A tryptophan on a β-strand, its broad indole ring neighboured by a methionine and loop valines, was the most distinctive residue of this site. The target was a fucolectin tachylectin-4 pentraxin-1 domain-containing protein from the oyster Crassostrea gigas, and the binder was a helical minibinder of 66 residues.

Target sequence: MYKSFAIATCSKYVTVAYKRTTVLSGTLDSNHSSSLAVDGVTLCPQNSNLVAVSNWSPVPWLMIQLDTTYYIEKVVIYAGDGVYASQANDIEIAIDVYKYLCGGLYPGPTAGNDVILFMCPPGSRGSSVTIQKIASGYVYLGICEVEVYGF

Starting binder: MEDDEEEVERYMRSGNAKARRRALRILRRYTDDEELVLEVFRLLSEGRYEEMFRRMMEIIREERRR

The two are predicted to dock like this:
């Protein structure tokens, strides 16, 4: 029996993003505010008011401001369903405003309610996480939920 | 090797979002001042790319004079 493994498996890591301060670069409307990305709801049906959605813009982003500094191991993105799914195409995850990049650009195509894992480089010490849409024109960014895991 | 100011200019003149992100990573070599970085990031998000470039160069040059 491996006690350190048991501790790791009992590590029900609670996302450090839950109900943290969030900012969208611009918000589609009051029914799609940034806080919906950290409210703990990971299933967002089409036509629901459960997805954080940006305004129509060329480089939309969502930032989560953590309560303290963590060594961030991974970020998990939950996409919405229907039209919300494609709003999670072409995203990139950064720690401390491009100090570290967690994985590469995720191009999609994102299926409804997809769960997308972004692994951060070892030593990614920071206190903010940014999800940025990378596109050549005007787009929406839509995120059902963001989970951030670190210590 | 290419100087950081030359690299930033090249990235910003390329006109694509990936290159602009790389320029921001260069800026992070010069400052941990979150307020300055957010100022530049807002210019990026608003599509104000010439202002973004000029502001980044100003910050880099100022920090290099220290």
């Amino acid at each position: 029996m491996y006690k350190s493994f048991a501790i790791a498996t009992c590590s029900k890591y609670v996302t450090v993003a839950y109900k943290r301060t969030t900012v969208l670069s611009g918000t589609l409307d009051s029914n799609h505010s940034s806080s919906l990305a950290v409210d703990g709801v990971t299933l967002c049906p089409q036509n629901s008011n459960l997805v954080a959605v940006s305004n129509w813009s060329p480089v939309p982003w969502l930032m989560i401001q953590l309560d303290t500094t963590y060594y961030i191991e991974k970020v998990v993105i939950y996409a919405g369903d229907g039209v919300y799914a494609s709003q999670a195409n072409d995203i990139e995850i950064a720690i401390d405003v491009y100090k570290y990049l967690c994985g590469g650009l995720y191009p999609g195509p994102t299926a409804g309610n997809d769960v997308i894992l972004f692994m951060c480089p070892p030593g990614s010490r920071g206190s903010s996480v940014t999800i940025q849409k990378i596109a050549s024109g005007y787009v929406y960014l839509g995120i059902c939920e963001v989970e951030v895991y670190g210590f | 090797m290419e100087d950081d100011e030359e690299e930033v200019e090249r990235y910003m003149r390329s006109g694509n979002a990936k290159a602009r992100r790389r320029a921001l990573r260069i800026l992070r070599r010069y400052t941990d001042d979150e307020e300055l970085v957010l100022e530049v990031f807002r210019l990026l998000s608003e599509g104000r790319y010439e202002e973004m470039f000029r502001r980044m160069m100003e910050i880099i040059r100022e920090e290099r004079r220290r």

All structures were predicted, and every verdict on binding was computed from their interfaces rather than measured. Each step mutated the best binder so far, called the reference. The first reference was the starting design, which the prediction could not place reliably on the target.

## Step 1: F41->S and S45->V

According to the prediction, F41->S with S45->V made the binder worse at holding the target. Helix 3 lost an aromatic ring and gained a β-branched side chain, but neither version docked convincingly, so contacts offered no explanation.

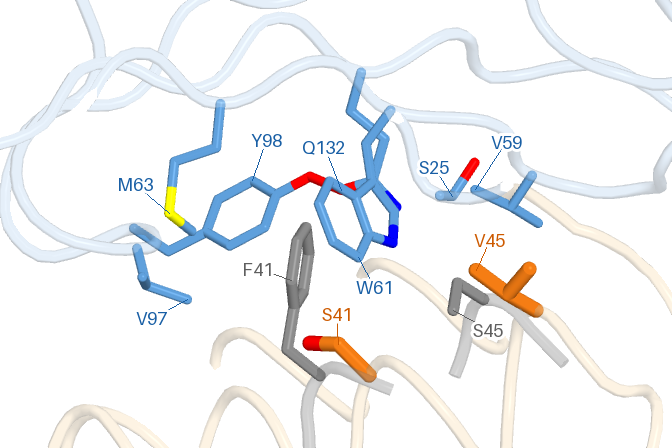
F41->S and S45->V near target V59, W61 and Y98, with old side chains in gray, new ones in orange and target residues in blue. Dashes in these pictures mark polar contacts in a single prediction; the discussion ignores those that don't recur across predictions.

## Step 2: S45->Q

With S45->Q in place, predicted binding was weaker than for the reference. A longer polar side chain on helix 3 left the binder's placement unresolved, and serine stayed.

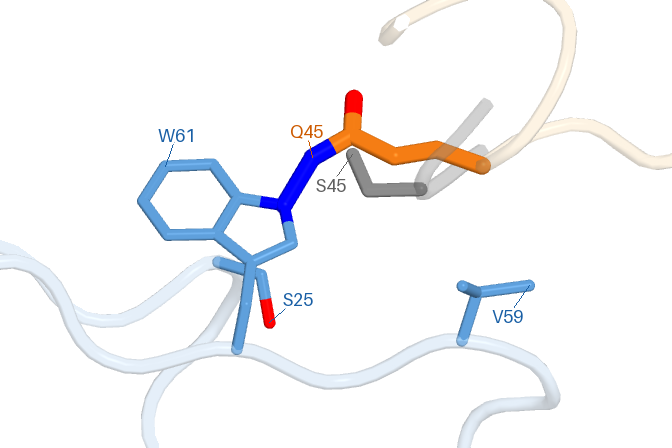
S45->Q beside target S25, V59 and W61.

## Step 3: R21->E and R28->E

Next to the reference, the variant with R21->E and R28->E was predicted to bind worse. Two positive charges on helix 2 became negative, with no dependable complex to show the consequences. Both arginines were kept.

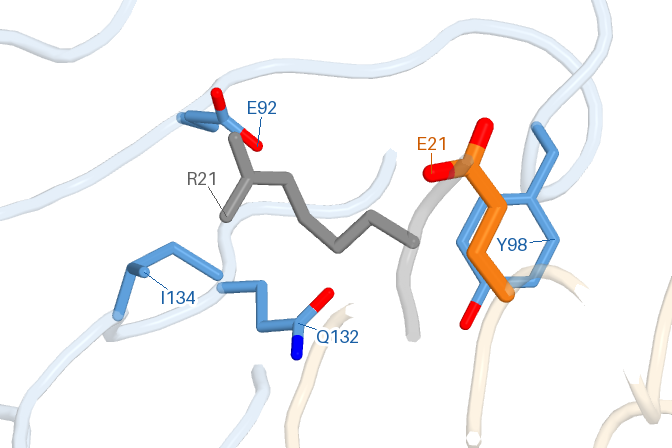
R21->E with target E92, Y98, Q132 and I134.

## Step 4: R21->K and F41->D

The binder was altered by R21->K and F41->D, and its modelled grip loosened. Lysine preserved the charge on helix 2, while aspartate replaced a hydrophobic ring on helix 3 with an acid. Docking remained uncertain, and the pair was dropped.

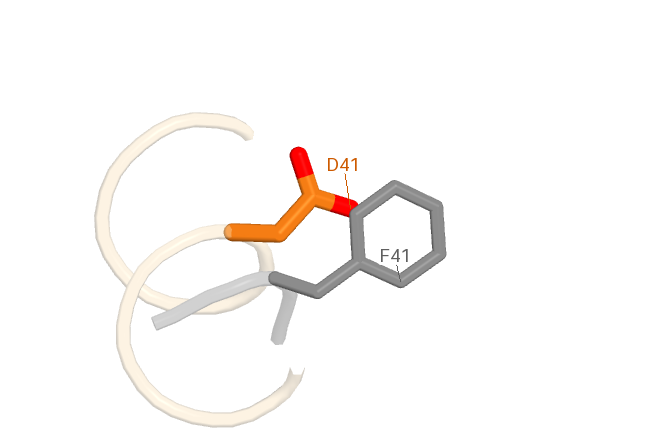
F41->D with the old binder laid onto the new pose and no target residue close enough to draw.

## Step 5: L44->Y and G47->W

Relative to the reference, L44->Y with G47->W was expected to bind worse. Large aromatic groups on helix 3 and the following loop did not settle the binder onto the target, and neither was retained.

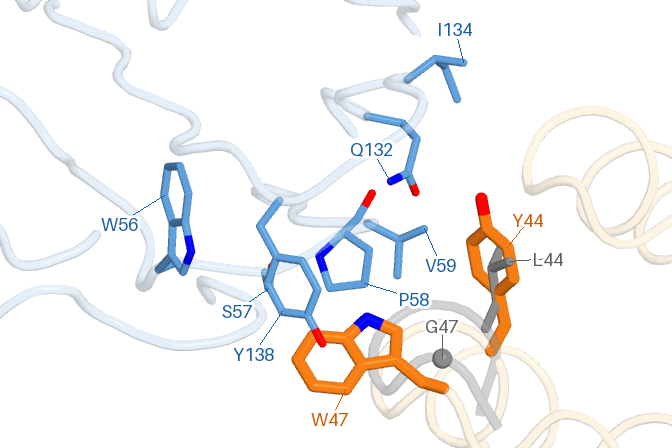
L44->Y and G47->W near target W56, P58, V59 and I134.

## Step 6: D32->E and L44->M

According to the prediction, D32->E with L44->M left the binder about as good at holding the target. These conservative swaps, in a loop and on helix 3, still gave no trustworthy binding mode. The reference stood.

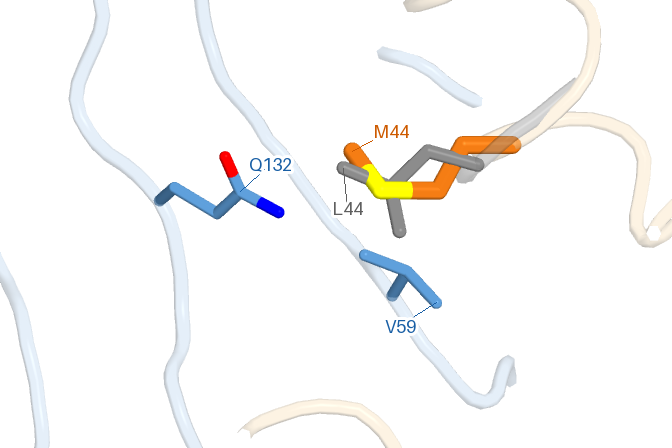
L44->M with target V59 and Q132.

## Step 7: L44->F and S45->A

With L44->F and S45->A in place, computed binding was weaker than for the reference. This stretch of helix 3 became more hydrophobic without finding a definite seat, and both mutations were discarded.

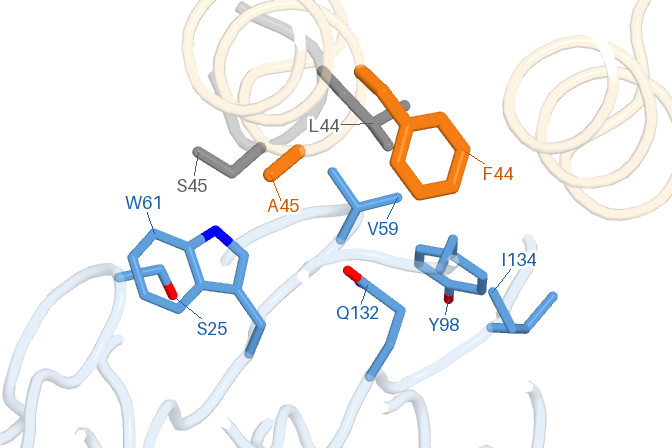
L44->F and S45->A near target V59, W61 and Y98.

## Step 8: L24->Y and R28->K

Next to the reference, the variant with L24->Y and R28->K bound worse in the model. Helix 2 gained a phenol ring and lost a guanidinium group, but the docking was too uncertain to say which mattered. The starting design remained the reference.

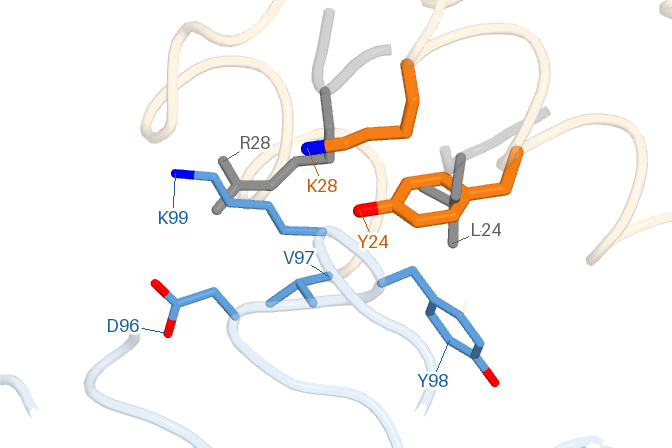
L24->Y and R28->K beside target D96, V97, Y98 and K99.

## Step 9: R42->Q

The binder was altered by R42->Q, and its predicted grip tightened greatly. Where the arginine version had no reliable placement, this one docked with confidence. Q42, on helix 3, hydrogen-bonded to the backbone of target S25 and rested against both that serine and target W61.

A shorter, neutral amide plausibly suited this spot because it could lie against the ring and meet the backbone without bringing a charge into the interface. This variant became the reference.

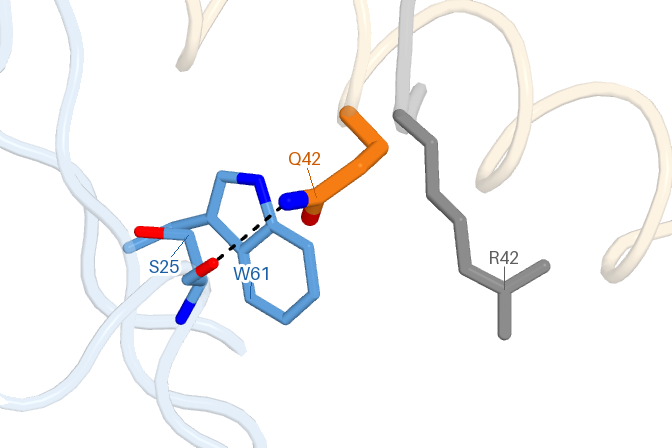
R42->Q with target S25 and W61.

## Step 10: Q42->H and Y49->F

Relative to the new reference, Q42->H with Y49->F was predicted to bind far worse, and the docking became unreliable again. Q42 had engaged target S25 and W61, whereas Y49 on helix 4 had only grazed target P58. A rigid imidazole may have been unable to reproduce the amide's hydrogen bond, although the two mutations were not separated. Both were dropped.

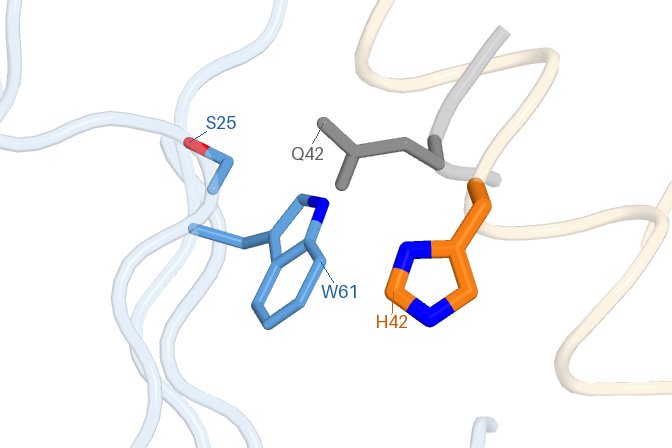
Q42->H with target S25 and W61.

## Step 11: L38->I

According to the prediction, L38->I made the binder far worse at holding the target. L38 on helix 3 had nestled against target W61, M63 and V97, but isoleucine reached only M63. A new contact between binder F41 and target T130 did not compensate. Branching closer to the backbone probably gave the wrong shape for this hydrophobic patch, and leucine stayed.

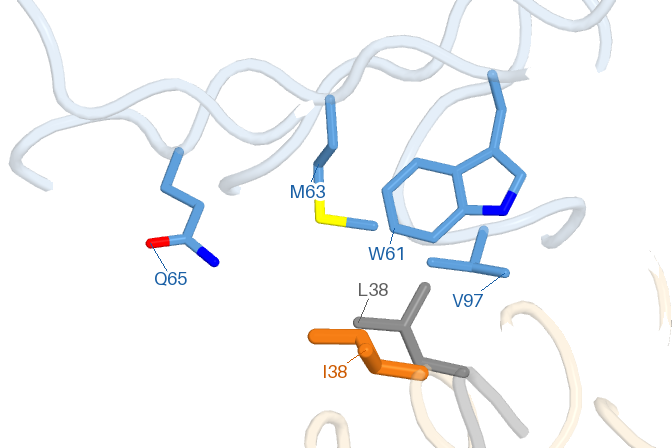
L38->I among target W61, M63, Q65 and V97.

## Step 12: F41->M

With F41->M in place, predicted binding was about the same as for the reference. F41 on helix 3 had lain against target W61, Y98 and Q132. Methionine kept W61 and Y98, lost Q132 and added a backbone hydrogen bond with W61, while binder E34 gained contact with target V97. A flexible hydrophobic chain apparently could stand in for the ring, but the reference kept F41.

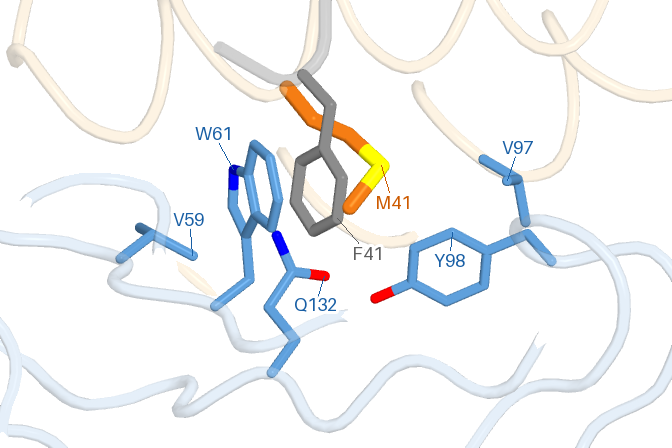
F41->M with target V59, W61, V97, Y98 and Q132.

## Step 13: K18->R and Y49->H

Next to the reference, the variant with K18->R and Y49->H was computed to bind far worse. On helix 2, arginine only brushed target L105 and I134, as lysine had. H49 lost the tyrosine's faint touch on target P58, and binder E34 picked up target V97. Such small shifts did not explain the size of the drop. Neither mutation was kept.

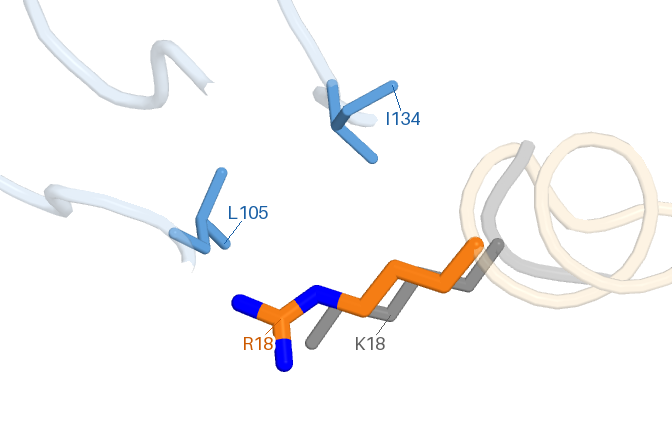
K18->R near target L105 and I134.

## Step 14: R21->N and E34->K

The binder was altered by R21->N and E34->K, and its modelled grip loosened sharply. R21 on helix 2 had formed a salt bridge with target E92 and lain along target Y98 and I134. Asparagine hydrogen-bonded to target E92, Y98 and Q132 and still touched Y98, but lost the salt bridge and I134. On helix 3, E34 had sat near the like charge of target D96, whereas K34 hydrogen-bonded to target S127.

Other contacts moved too. Binder R28 slid from target Y98 to K99, which also formed a salt bridge with binder D32. Binder L38 lost target W61 and M63, and binder F41 picked up M63. The new polar contacts seemingly could not repay the lost charge pair and packing, and the reference stood.

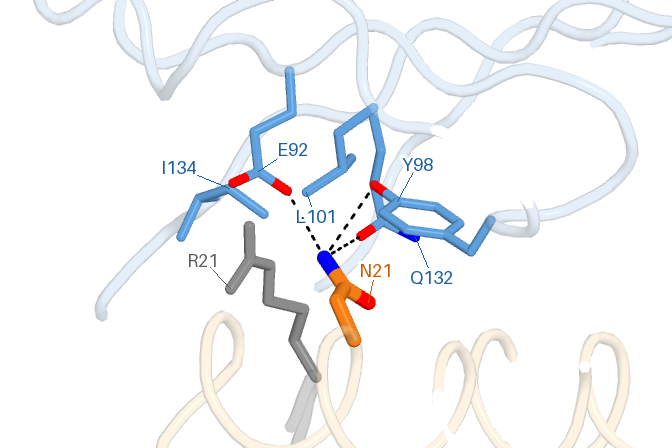
R21->N with target E92, Y98, L101, Q132 and I134.

## Step 15: L24->F and E34->D

Relative to the reference, L24->F with E34->D was expected to bind far worse. On helix 2, phenylalanine met target Y98 as leucine had, but binder R28 shifted from that tyrosine to target K99. D34 lost the glutamate's packing on target D96 while keeping the like charge nearby. Either crowding at the tyrosine or the shorter acid could have been responsible, and both mutations were dropped.

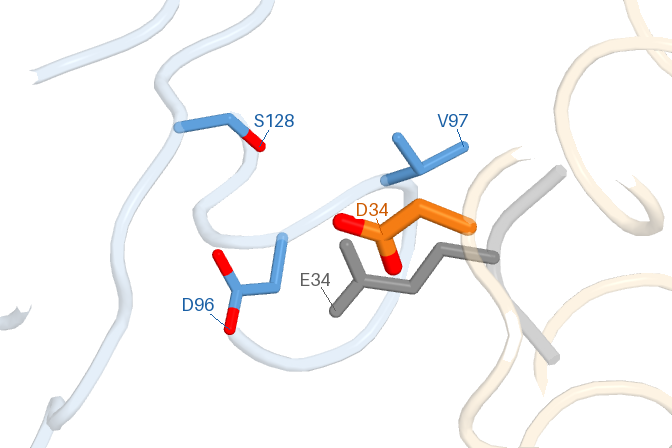
E34->D near target D96, V97 and S128.

## Step 16: A17->L and E46->A

According to the prediction, A17->L with E46->A made the binder far worse at holding the target, and its placement became uncertain. A17 on helix 2 had only skimmed target V59, I134 and A135, and E46 on helix 3 had only skimmed target Y138. Those light contacts did not account for the loss. The reference was unchanged.

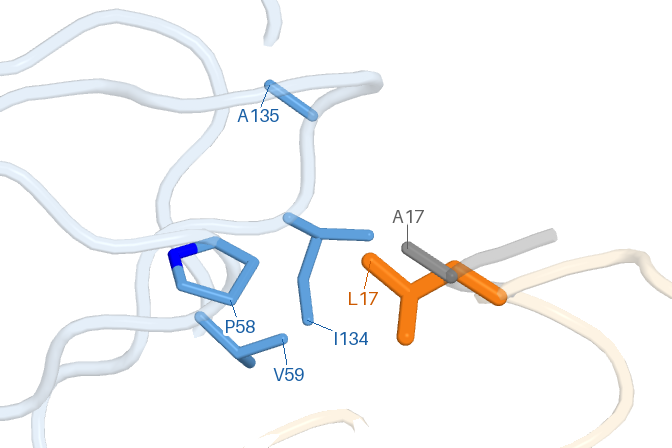
A17->L near target P58, V59, I134 and A135.

## Step 17: L44->M

With L44->M in place, predicted binding was far weaker than for the reference. Both side chains leaned on target V59 from helix 3, and binder F41 gained target V97, so the contacts gave no clear cause. The same swap had been part of a neutral pair in step 6, but in a binder with no settled interface to lose. Leucine stayed.

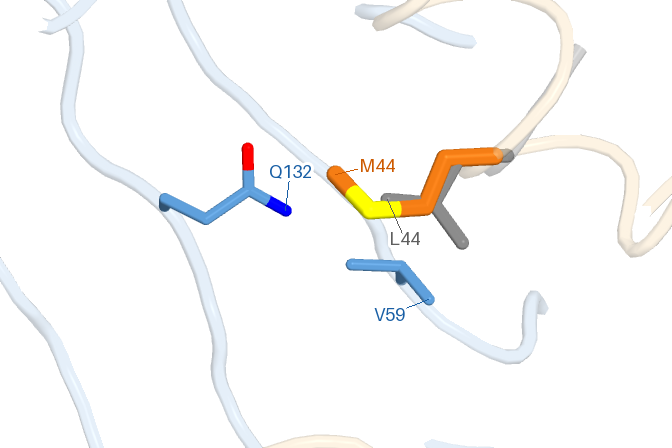
L44->M beside target V59 and Q132.

## Step 18: N16->S and A17->Q

Next to the reference, the variant with N16->S and A17->Q was predicted to bind better. Loop position 16 made no lasting target contact in either form. Q17 on helix 2 replaced alanine's glancing contacts with real packing on target V59, and binder R28 added target K99 while keeping Y98.

Glutamine's reach may have helped, but length alone was an unlikely explanation given the leucine variant in step 16, and S16 could have contributed by shaping the start of the helix. Both mutations were carried forward.

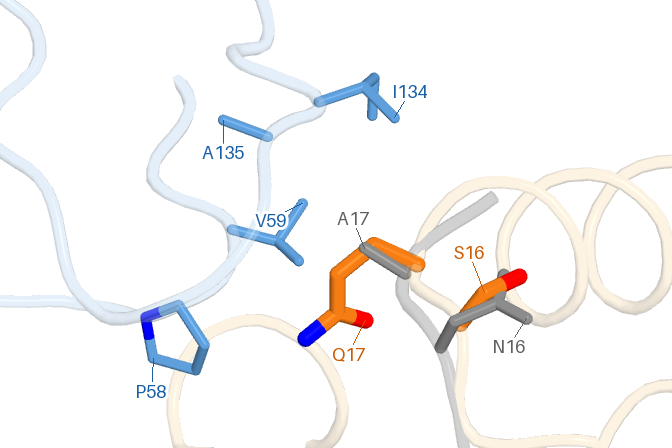
N16->S and A17->Q near target P58, V59, I134 and A135.

## The final design

The best design combined N16->S, A17->Q and R42->Q. It had a confidently modelled interface and was predicted to bind far better than the start.

Final binder: MEDDEEEVERYMRSGSQKARRRALRILRRYTDDEELVLEVFQLLSEGRYEEMFRRMMEIIREERRR

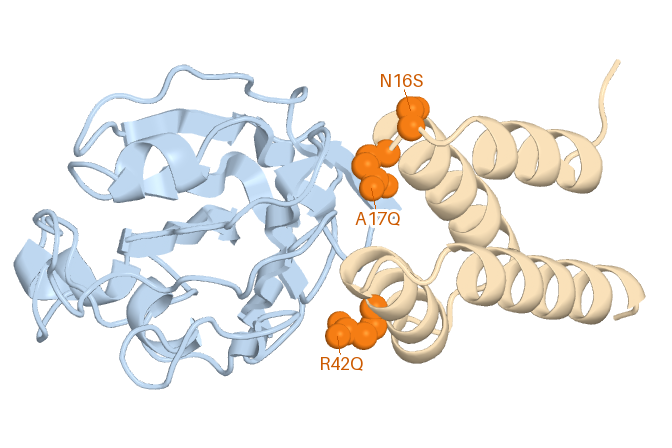
The final complex, with the target in pale blue, the binder in pale orange and the side chains that differ from the start as orange spheres.

## What the target wanted

The predictions favored a binder that covered target W61 and Y98 with helices 2 and 3. On helix 3, they favored a neutral glutamine at 42 to reach the backbone of target S25, leucine at 38 against target W61, M63 and V97, and phenylalanine or methionine at 41 between the two target rings. Binder L44 met target V59, V37 met target V97, and S45 made a backbone hydrogen bond with target S57.

On helix 2, the favored design used long, basic side chains. R21 paired with target E92, R28 hydrogen-bonded to the backbone of target D96 and V97, and both joined binder L24 and R25 around target Y98. Q17, introduced together with S16, extended the interface at target V59.

The clearest things to avoid, by these predictions, were arginine at 42, isoleucine at 38 and methionine at 44, the last two showing that a hydrophobic side chain of similar size was not enough. Variants that removed R21 or changed E34 also fared worse, despite the latter's closeness to target D96, though each of those mutations was tested only alongside another.